# Fitting a minibinder to the ribonuclease VapC

An arginine stands near the end of a helix on our target, the ribonuclease VapC from Actinomycetes. Its side chain offers a binder two kinds of surface: a charged tip for salt bridges and a long hydrocarbon stem for nonpolar contact. We began with a 90-residue helical minibinder modelled against this face of the protein. Every structure and binding effect that follows was computed, and none was measured.

The target sequence: MIVLDPSVALAALTGHTRARHAIVDRRLLAPAHIDVELTHALRGLTLGGHIGPTDAHRILDIWRSLAIDRLPLQPLLPRIWELRDNLTGYDAAFVAAAEAHGVPLVTADKKLAAATGPRCAIHLIPS

The starting binder: MSVKEKIEKAVDEFIRKMEEAHKKAEEVKKQGEEAADRLLAEAQDKYSDELHKALGEIIAGLSEEEADEARRLHNEILIDKWEESYNENQ

Co-folded model of the target and the binder:
């Protein structure tokens, strides 16, 4: 069982083979804000011309249909606040979720993987 | 039917329905992008719900370990078949 973040989720859904294998080999957990984070990242890729609107819709088709357990954010807030000097609140929520469940966080974000403060295992999927 | 075969059948039906929705959206897109977006959103709502319900029915009565395996199989099969569909429509 793992917590995934938007970076590895998007990498898996845009053809990154290692990211895909990392997310299909485990039961998936994520804090509930992942849906907004993923959708915002898709917006950026579309506005930047990196993917077309049809491709963005296809990614959403899959994302909405994946078996992922969403975790409420409110129980995570004390740990998110504790991490405020090291991470954004958005990134800290993924760390707090992984810590609370005693599972690894899987990410494609090098800065998150290198951060100090987390007490969970963080597995970086290289680009 | 095995758990894997039940998942494959449900995912195949989802993929077929979404492919059909994307074809309809491309035809409607000639009339405006907002109409195409609404058509896809409605299809996503309906067919994603149907697929989640199918997985829930497959998992019903399984042990926790078997249910976790079914969830992993669901995601693997879904991504595989979606990538096949995506590559065929490039």
């Amino acid at each position: 069982m793992i917590v995934l973040d938007p970076s590895v989720a998007l990498a898996a859904l845009t053809g990154h083979t290692r990211a895909r294998h990392a997310i299909v080999d485990r039961r998936l957990l994520a804090p509930a804000h992942i849906d907004v984070e993923l959708t915002h990242a898709l917006r950026g890729l579309t506005l930047g011309g990196h993917i077309g609107p049809t491709d963005a819709h296809r990614i959403l088709d899959i994302w909405r249909s994946l078996a992922i357990d969403r975790l409420p954010l409110q129980p995570l807030l004390p740990r998110i606040w504790e991490l405020r000097d090291n991470l954004t609140g958005y990134d800290a929520a993924f760390v707090a979720a992984a810590e609370a469940h005693g599972v690894p966080l899987v990410t494609a974000d090098k800065k998150l993987a290198a951060a100090t403060g987390p007490r969970c295992a963080i597995h970086l999927i290289p680009s | 039917m095995s758990v894997k075969e039940k998942i494959e059948k449900a995912v195949d039906e989802f993929i077929r329905k979404m492919e059909e929705a994307h074809k309809k959206a491309e035809e409607v897109k000639k009339q405006g992008e907002e109409a195409a977006d609404r058509l896809l959103a409605e299809a996503q709502d309906k067919y994603s719900d149907e697929l989640h319900k199918a997985l829930g029915e497959i998992i019903a009565g399984l042990s926790e370990e078997e249910a976790d395996e079914a969830r992993r199989l669901h995601n693997e099969i879904l991504i595989d078949k979606w990538e096949e569909s995506y590559n065929e429509n490039q």

That arginine is Arg64. In the starting model, the binder's first two helices lay along the target helix carrying His57, Asp61, Arg64 and Ser65. Its third helix ran from the target's Arg27 loop across a nonpolar patch formed by Leu13, Ile23, Ile62 and Leu66. In each round, a script mutated the best design so far, and the variant was compared with that design.

## Round 1: Leu40 to Phe

The Leu40 to Phe variant behaved as a compromised binder in the prediction, so leucine stayed. It had rested against the target's His57. With phenylalanine, the complex could not be modelled reliably; perhaps the rigid ring was too bulky for that space.

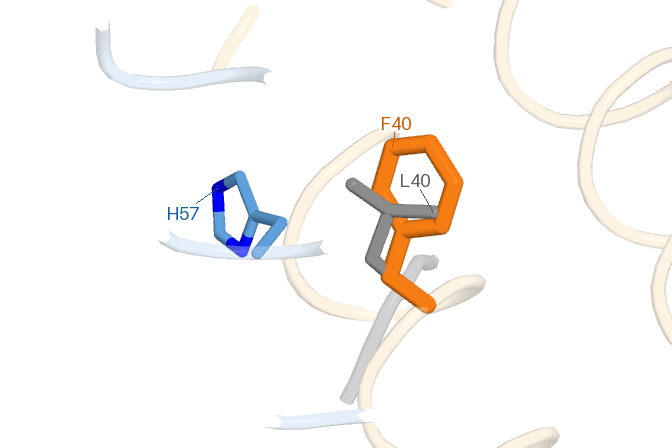
Leu40 to Phe beside His57, with the old side chain gray, the new one orange and the target's residues blue. In every panel, a dashed line is a polar contact in that particular model; the description keeps to bonds found in a majority of the models.

## Round 2: His52 to Trp

With His52 to Trp, predicted affinity rose above that of the starting design. Histidine had hydrogen-bonded to the target's Arg64 backbone and touched Ser65. Tryptophan preserved both interactions and extended over Leu66 and Ala67, suggesting that a larger ring that still donates a hydrogen bond suits this helix end. Trp52 was carried forward.

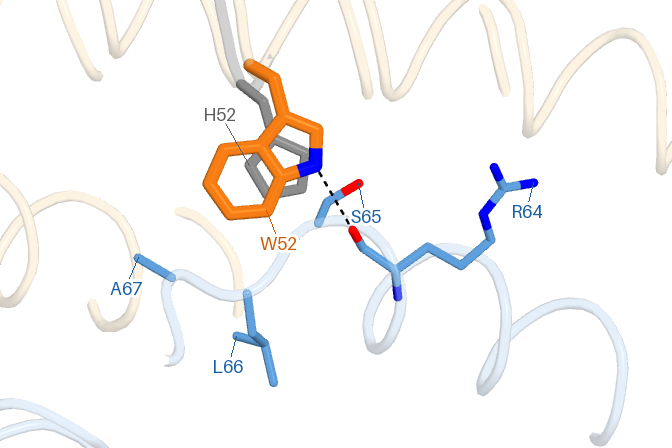
His52 to Trp with the target's Arg64, Ser65, Leu66 and Ala67.

## Round 3: Arg71 to Gln

Arg71 to Gln left the binder's modelled hold looser and was dropped. Arginine had lain against the target's Ala67, close to the like charge of Arg27. Removing that repulsion might sound helpful, yet the variant had no dependable placement, and the contacts don't say why.

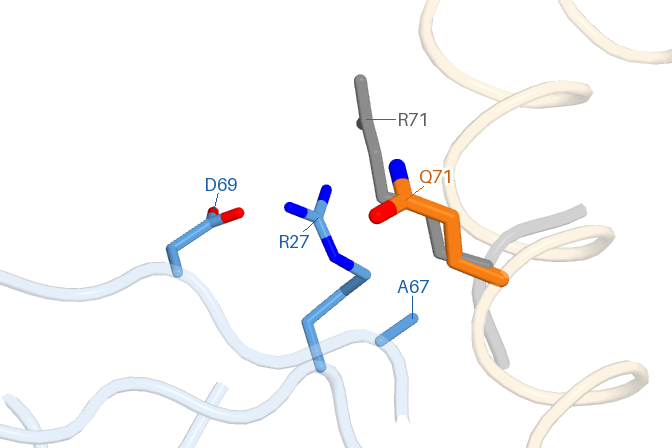
Arg71 to Gln near the target's Arg27, Ala67 and Asp69.

## Round 4: Asp37 to Gly and Trp52 to Tyr

Carrying Asp37 to Gly and Trp52 to Tyr, the variant was predicted to be a badly compromised binder and was discarded. Its position on the target was uncertain. Glycine cannot make Asp37's side-chain hydrogen bond to the target's His57 and tends to destabilize helices, while tyrosine reshapes the ring that covered Ser65 through Ala67. Either could have been responsible.

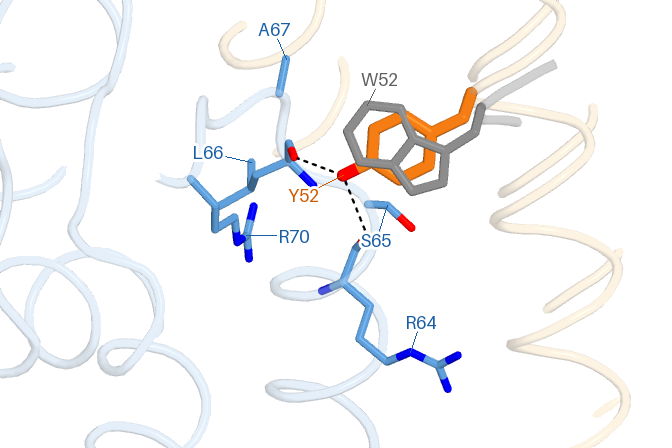
Trp52 to Tyr with the target's Arg64 through Ala67 and Arg70.

## Round 5: Trp52 to Lys

The Trp52 to Lys variant's computed affinity sank below that of the best design so far, and no trustworthy complex emerged. A flexible cation presumably could not replace the broad ring over the target's Ser65, Leu66 and Ala67, especially near Arg64. Tryptophan remained.

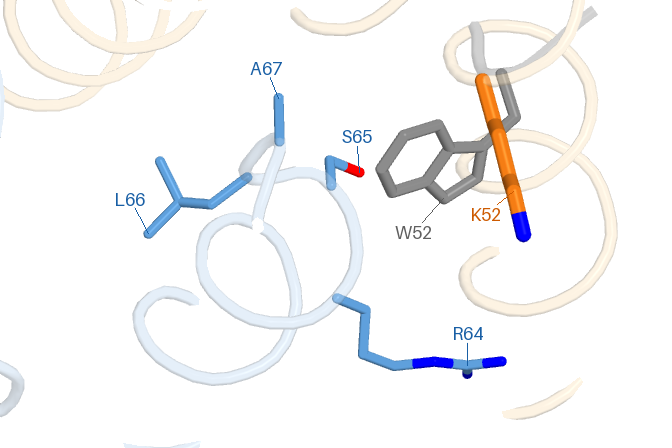
Trp52 to Lys beside the target's Arg64 through Ala67.

## Round 6: Tyr86 to Val

Tyr86 to Val left the predicted hold about as it was and was not adopted. Tyrosine had hydrogen-bonded to the target's Asp55 and leaned on Arg58, whereas valine only grazed Arg58. Those contacts apparently contributed little.

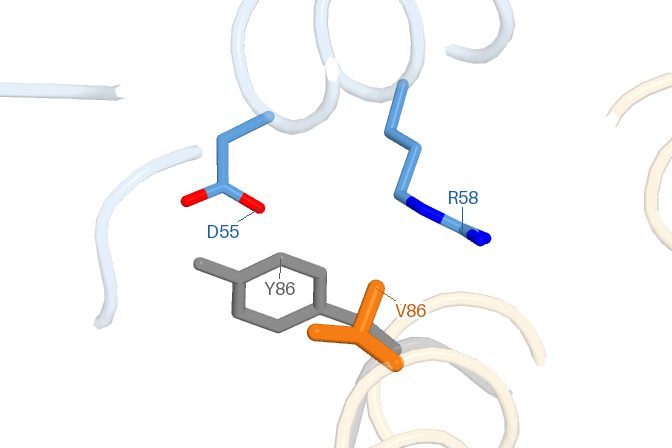
Tyr86 to Val near the target's Asp55 and Arg58.

## Round 7: Leu78 to Val

The Leu78 to Val variant behaved as a severely compromised binder in the modelling, with no reliable docking, and was rejected. Leucine had nestled against the target's Ile62, Ser65 and Leu66. Valine is also nonpolar, but it is shorter and less comfortable in a helix, so it probably could not fill the same space.

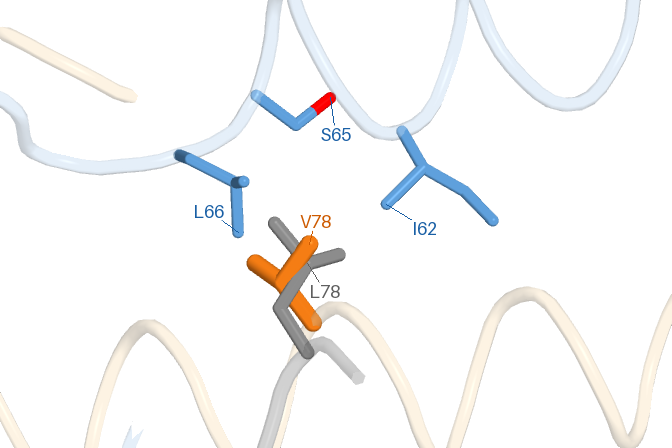
Leu78 to Val facing the target's Ile62, Ser65 and Leu66.

## Round 8: Gln44 to Leu

With Gln44 to Leu, expected affinity rose far above that of the best design so far. Both side chains lay against the target's Asp61 and Arg64, but the surroundings changed: the binder's Ser48 now touched and hydrogen-bonded to Arg64, and its Asp49 gained a salt bridge there. Leucine may have supported the arginine's stem, positioning its tip for these partners. Leu44 was kept.

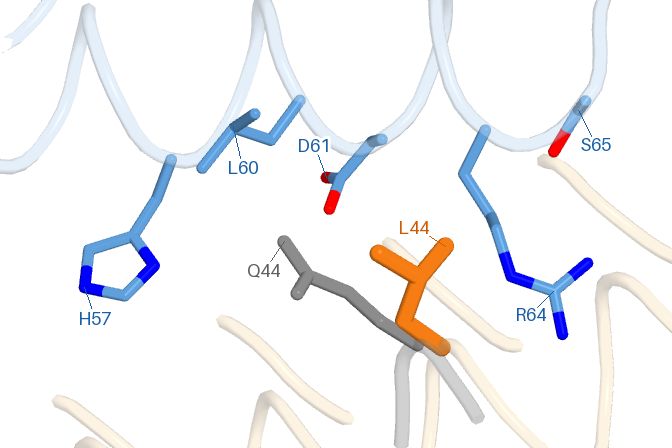
Gln44 to Leu with the target's His57, Leu60, Asp61, Arg64 and Ser65.

## Round 9: His22 to Glu and Arg71 to Ile

Together, His22 to Glu and Arg71 to Ile left the computed hold far looser, and both were dropped. Glutamate gained a salt bridge to the target's Arg58 but gave up histidine's hydrogen bond to Asp61. Isoleucine touched Arg27 without repelling it but lost Ala67. The binder's Asp37 and Leu40 also let go of His57, and its Phe14 left Ser65. The damage could not be assigned to either mutation alone.

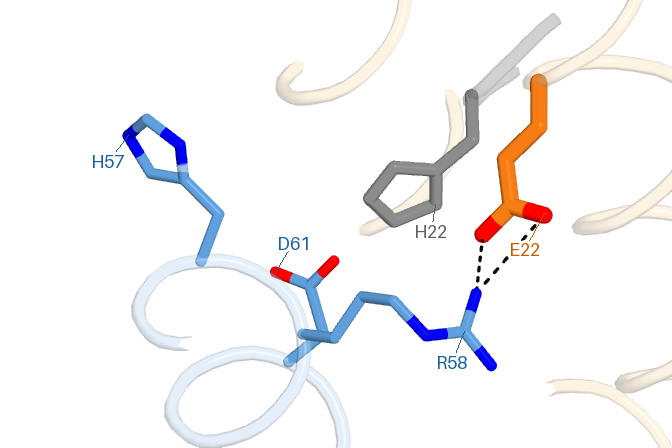
His22 to Glu near the target's His57, Arg58 and Asp61.

## Round 10: Leu55 to Phe and Asn89 to Gln

The variant with Leu55 to Phe and Asn89 to Gln was predicted to be equivalent to the best design so far, which stood. Leucine had only skimmed the target's Ala67, and phenylalanine found no lasting contact. Asparagine and glutamine each just brushed Arg58. Both positions seemed peripheral.

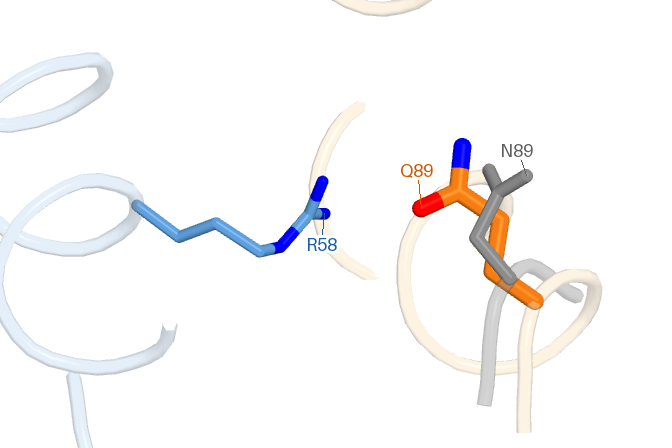
Asn89 to Gln near the target's Arg58.

## Round 11: Ile79 to Phe

The Ile79 to Phe variant's modelled affinity climbed above that of the best design so far. Isoleucine had touched the target's Arg20, Ile23, Ile62 and Leu66. Phenylalanine retained these and also reached Ala12, Leu13 and Val24, apparently filling the nonpolar patch more completely. Elsewhere, the binder's Leu44 picked up the target's Leu60, while its Trp82 lost Ile59. Phe79 went forward.

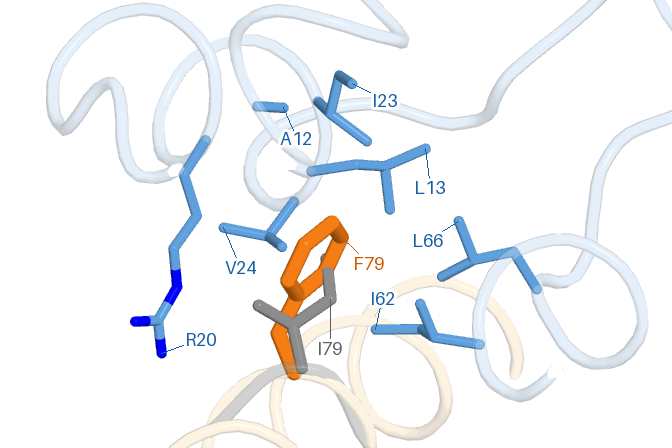
Ile79 to Phe among the target's Ala12, Leu13, Arg20, Ile23, Val24, Ile62 and Leu66.

## Round 12: Asp49 to Thr

Asp49 to Thr left the expected hold essentially unchanged, and aspartate stayed. Its salt bridge to the target's Arg64 gave way to a glancing touch. That bridge seemed dispensable, perhaps because the binder's Asp45 also paired with the arginine.

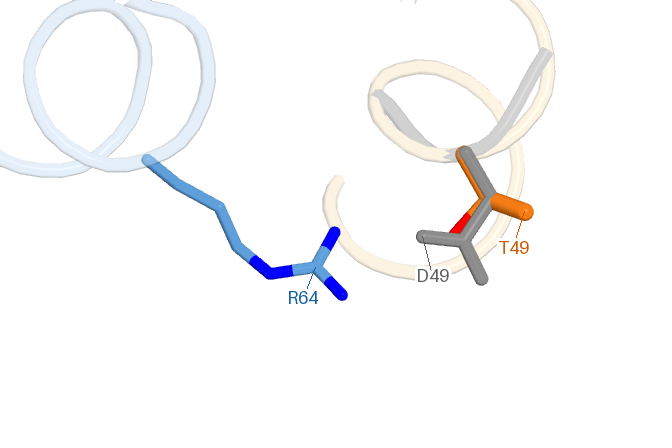
Asp49 to Thr beside the target's Arg64.

## Round 13: Tyr86 to Phe

The Tyr86 to Phe variant behaved, in prediction, much like the best design so far and was set aside. The ring still lay against the target's Asp55 and Arg58, and the binder's Trp82 regained Ile59. Once again, losing the hydrogen bond to Asp55 appeared to cost little.

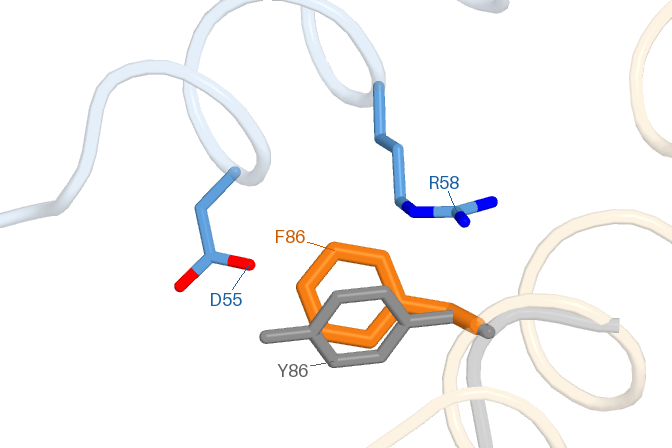
Tyr86 to Phe with the target's Asp55 and Arg58.

## Round 14: Leu44 to Arg

With Leu44 to Arg, predicted affinity fell far below that of the best design so far. Arginine kept leucine's contacts with the target's Leu60, Asp61 and Arg64, adding hydrogen bonds to His57 and a salt bridge to Asp61. However, the binder's Ser48 lost its hydrogen bond to Arg64. Confining a positive charge beside that arginine probably cost more than the new bonds repaid. Leucine was retained.

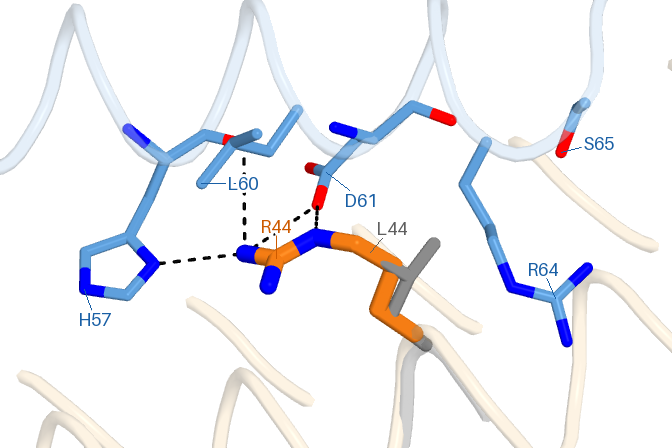
Leu44 to Arg with the target's His57, Leu60, Asp61, Arg64 and Ser65.

## Round 15: Leu78 to Asp

Leu78 to Asp left the modelled hold much looser and was discarded. The variant could not be placed with confidence. Burying a carboxylate against the target's Ile62 and Leu66 would likely be costly and, like valine, aspartate lacks leucine's reach.

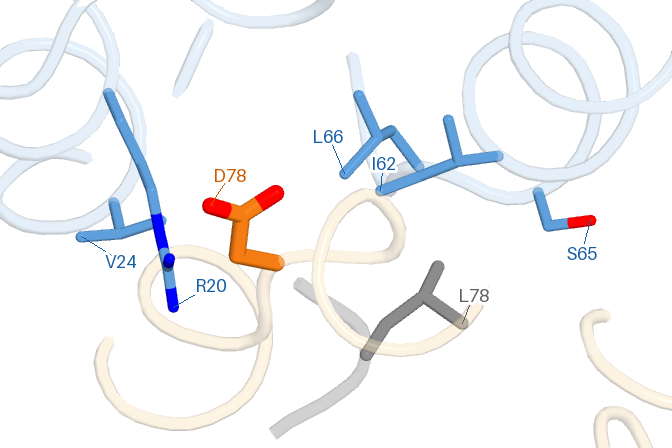
Leu78 to Asp, laid onto the earlier design's pose, with the target's Arg20, Val24, Ile62, Ser65 and Leu66.

## Round 16: Trp82 to Tyr

The Trp82 to Tyr variant came out of the prediction as a heavily compromised binder, so tryptophan stayed. Both rings touched the target's Arg58 and Ile62, but tyrosine hydrogen-bonded to Asp61 in place of the Arg58 backbone. The binder's His22 also lost contact with Arg58. Tryptophan's shape and the position of its ring nitrogen seemed to matter.

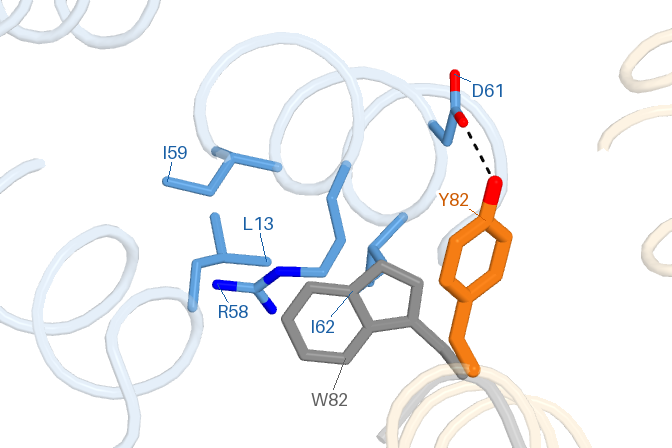
Trp82 to Tyr among the target's Leu13, Arg58, Ile59, Asp61 and Ile62.

## Round 17: Asp68 to Asn

The Asp68 to Asn variant's computed affinity stayed level with that of the best design so far, which was kept. A hydrogen bond replaced the salt bridge to the target's Arg27, suggesting that a neutral polar partner sufficed at this loop.

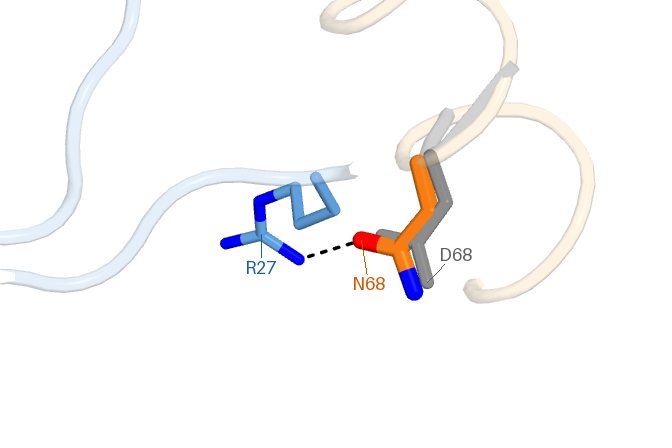
Asp68 to Asn beside the target's Arg27.

## Round 18: Asp45 to Ser and Ser48 to Leu

Asp45 to Ser with Ser48 to Leu left the predicted hold far looser, and neither was kept. Position 45 lost its salt bridge to the target's Arg64, and leucine touched Arg64 and Ser65 without Ser48's hydrogen bonds. The binder's Asp49 and Trp52 lost their bonds to Arg64 too, and its Leu44 slipped off Leu60. The network around the arginine seemed to unravel, though the two mutations' effects could not be separated.

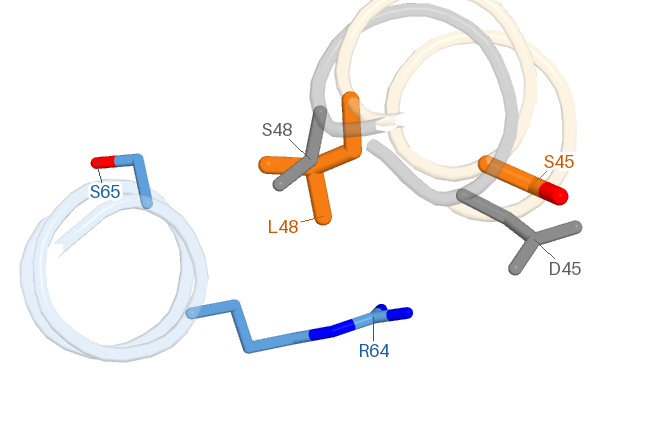
Asp45 to Ser and Ser48 to Leu with the target's Arg64 and Ser65.

## Round 19: Arg72 to Lys and Tyr86 to Val

The variant with Arg72 to Lys and Tyr86 to Val was predicted to be an improved binder, and both mutations were kept. Lysine preserved contact with the target's Asp25 and Arg26 and added Arg27, while valine gave up Asp55 but rested on Arg58. The binder's Glu76 regained the target's Val24, and its Trp82 regained Ile59. Valine alone had made little difference in an earlier design, which hints at a role for lysine, but lysine was never tried by itself.

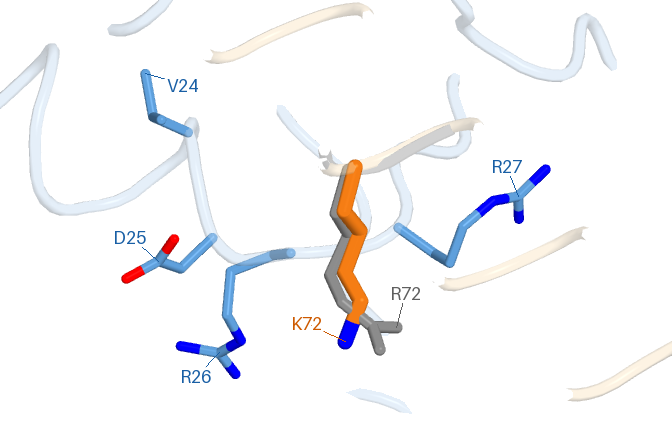
Arg72 to Lys along the target's Val24, Asp25, Arg26 and Arg27.

## What this target wants from a binder

The best design overall combined Leu44, Trp52, Lys72, Phe79 and Val86. It had a confidently modelled interface and was predicted to bind far better than the starting design.

Its sequence: MSVKEKIEKAVDEFIRKMEEAHKKAEEVKKQGEEAADRLLAEALDKYSDELWKALGEIIAGLSEEEADEARKLHNEILFDKWEESVNENQ

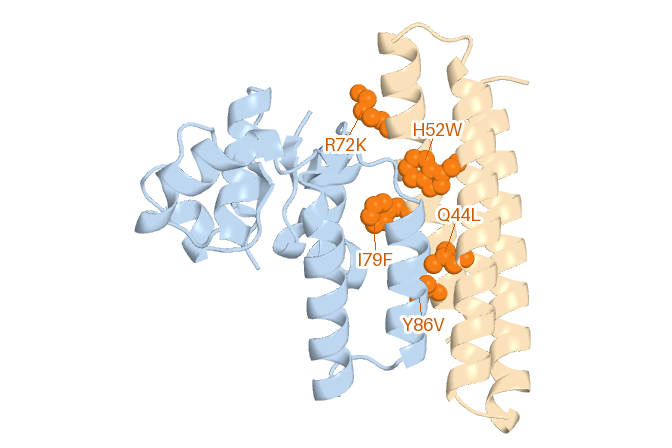
The final complex, with the target pale blue, the binder pale orange and the side chains that differ from the start as orange spheres.

Around the target's Arg64, the predictions favored leucine at binder position 44 against the stem, with Asp45 and Ser48 retained as polar partners. Just beyond it, they favored tryptophan at 52, bonding to the backbone and covering the helix end. On the target's nonpolar patch, they favored leucine at 78, phenylalanine at 79 and tryptophan at 82, which also bonded to the target's Arg58 backbone. Binder positions 49, 68 and 86 tolerated the loss of a charge or hydrogen bond.

The predictions argued against positive charges at binder positions 44 and 52, short side chains at 78, tyrosine at 82, phenylalanine at 40, and the replacements tried for Arg71. Overall, they favored closely fitting nonpolar side chains and preserved backbone hydrogen bonds over extra salt bridges.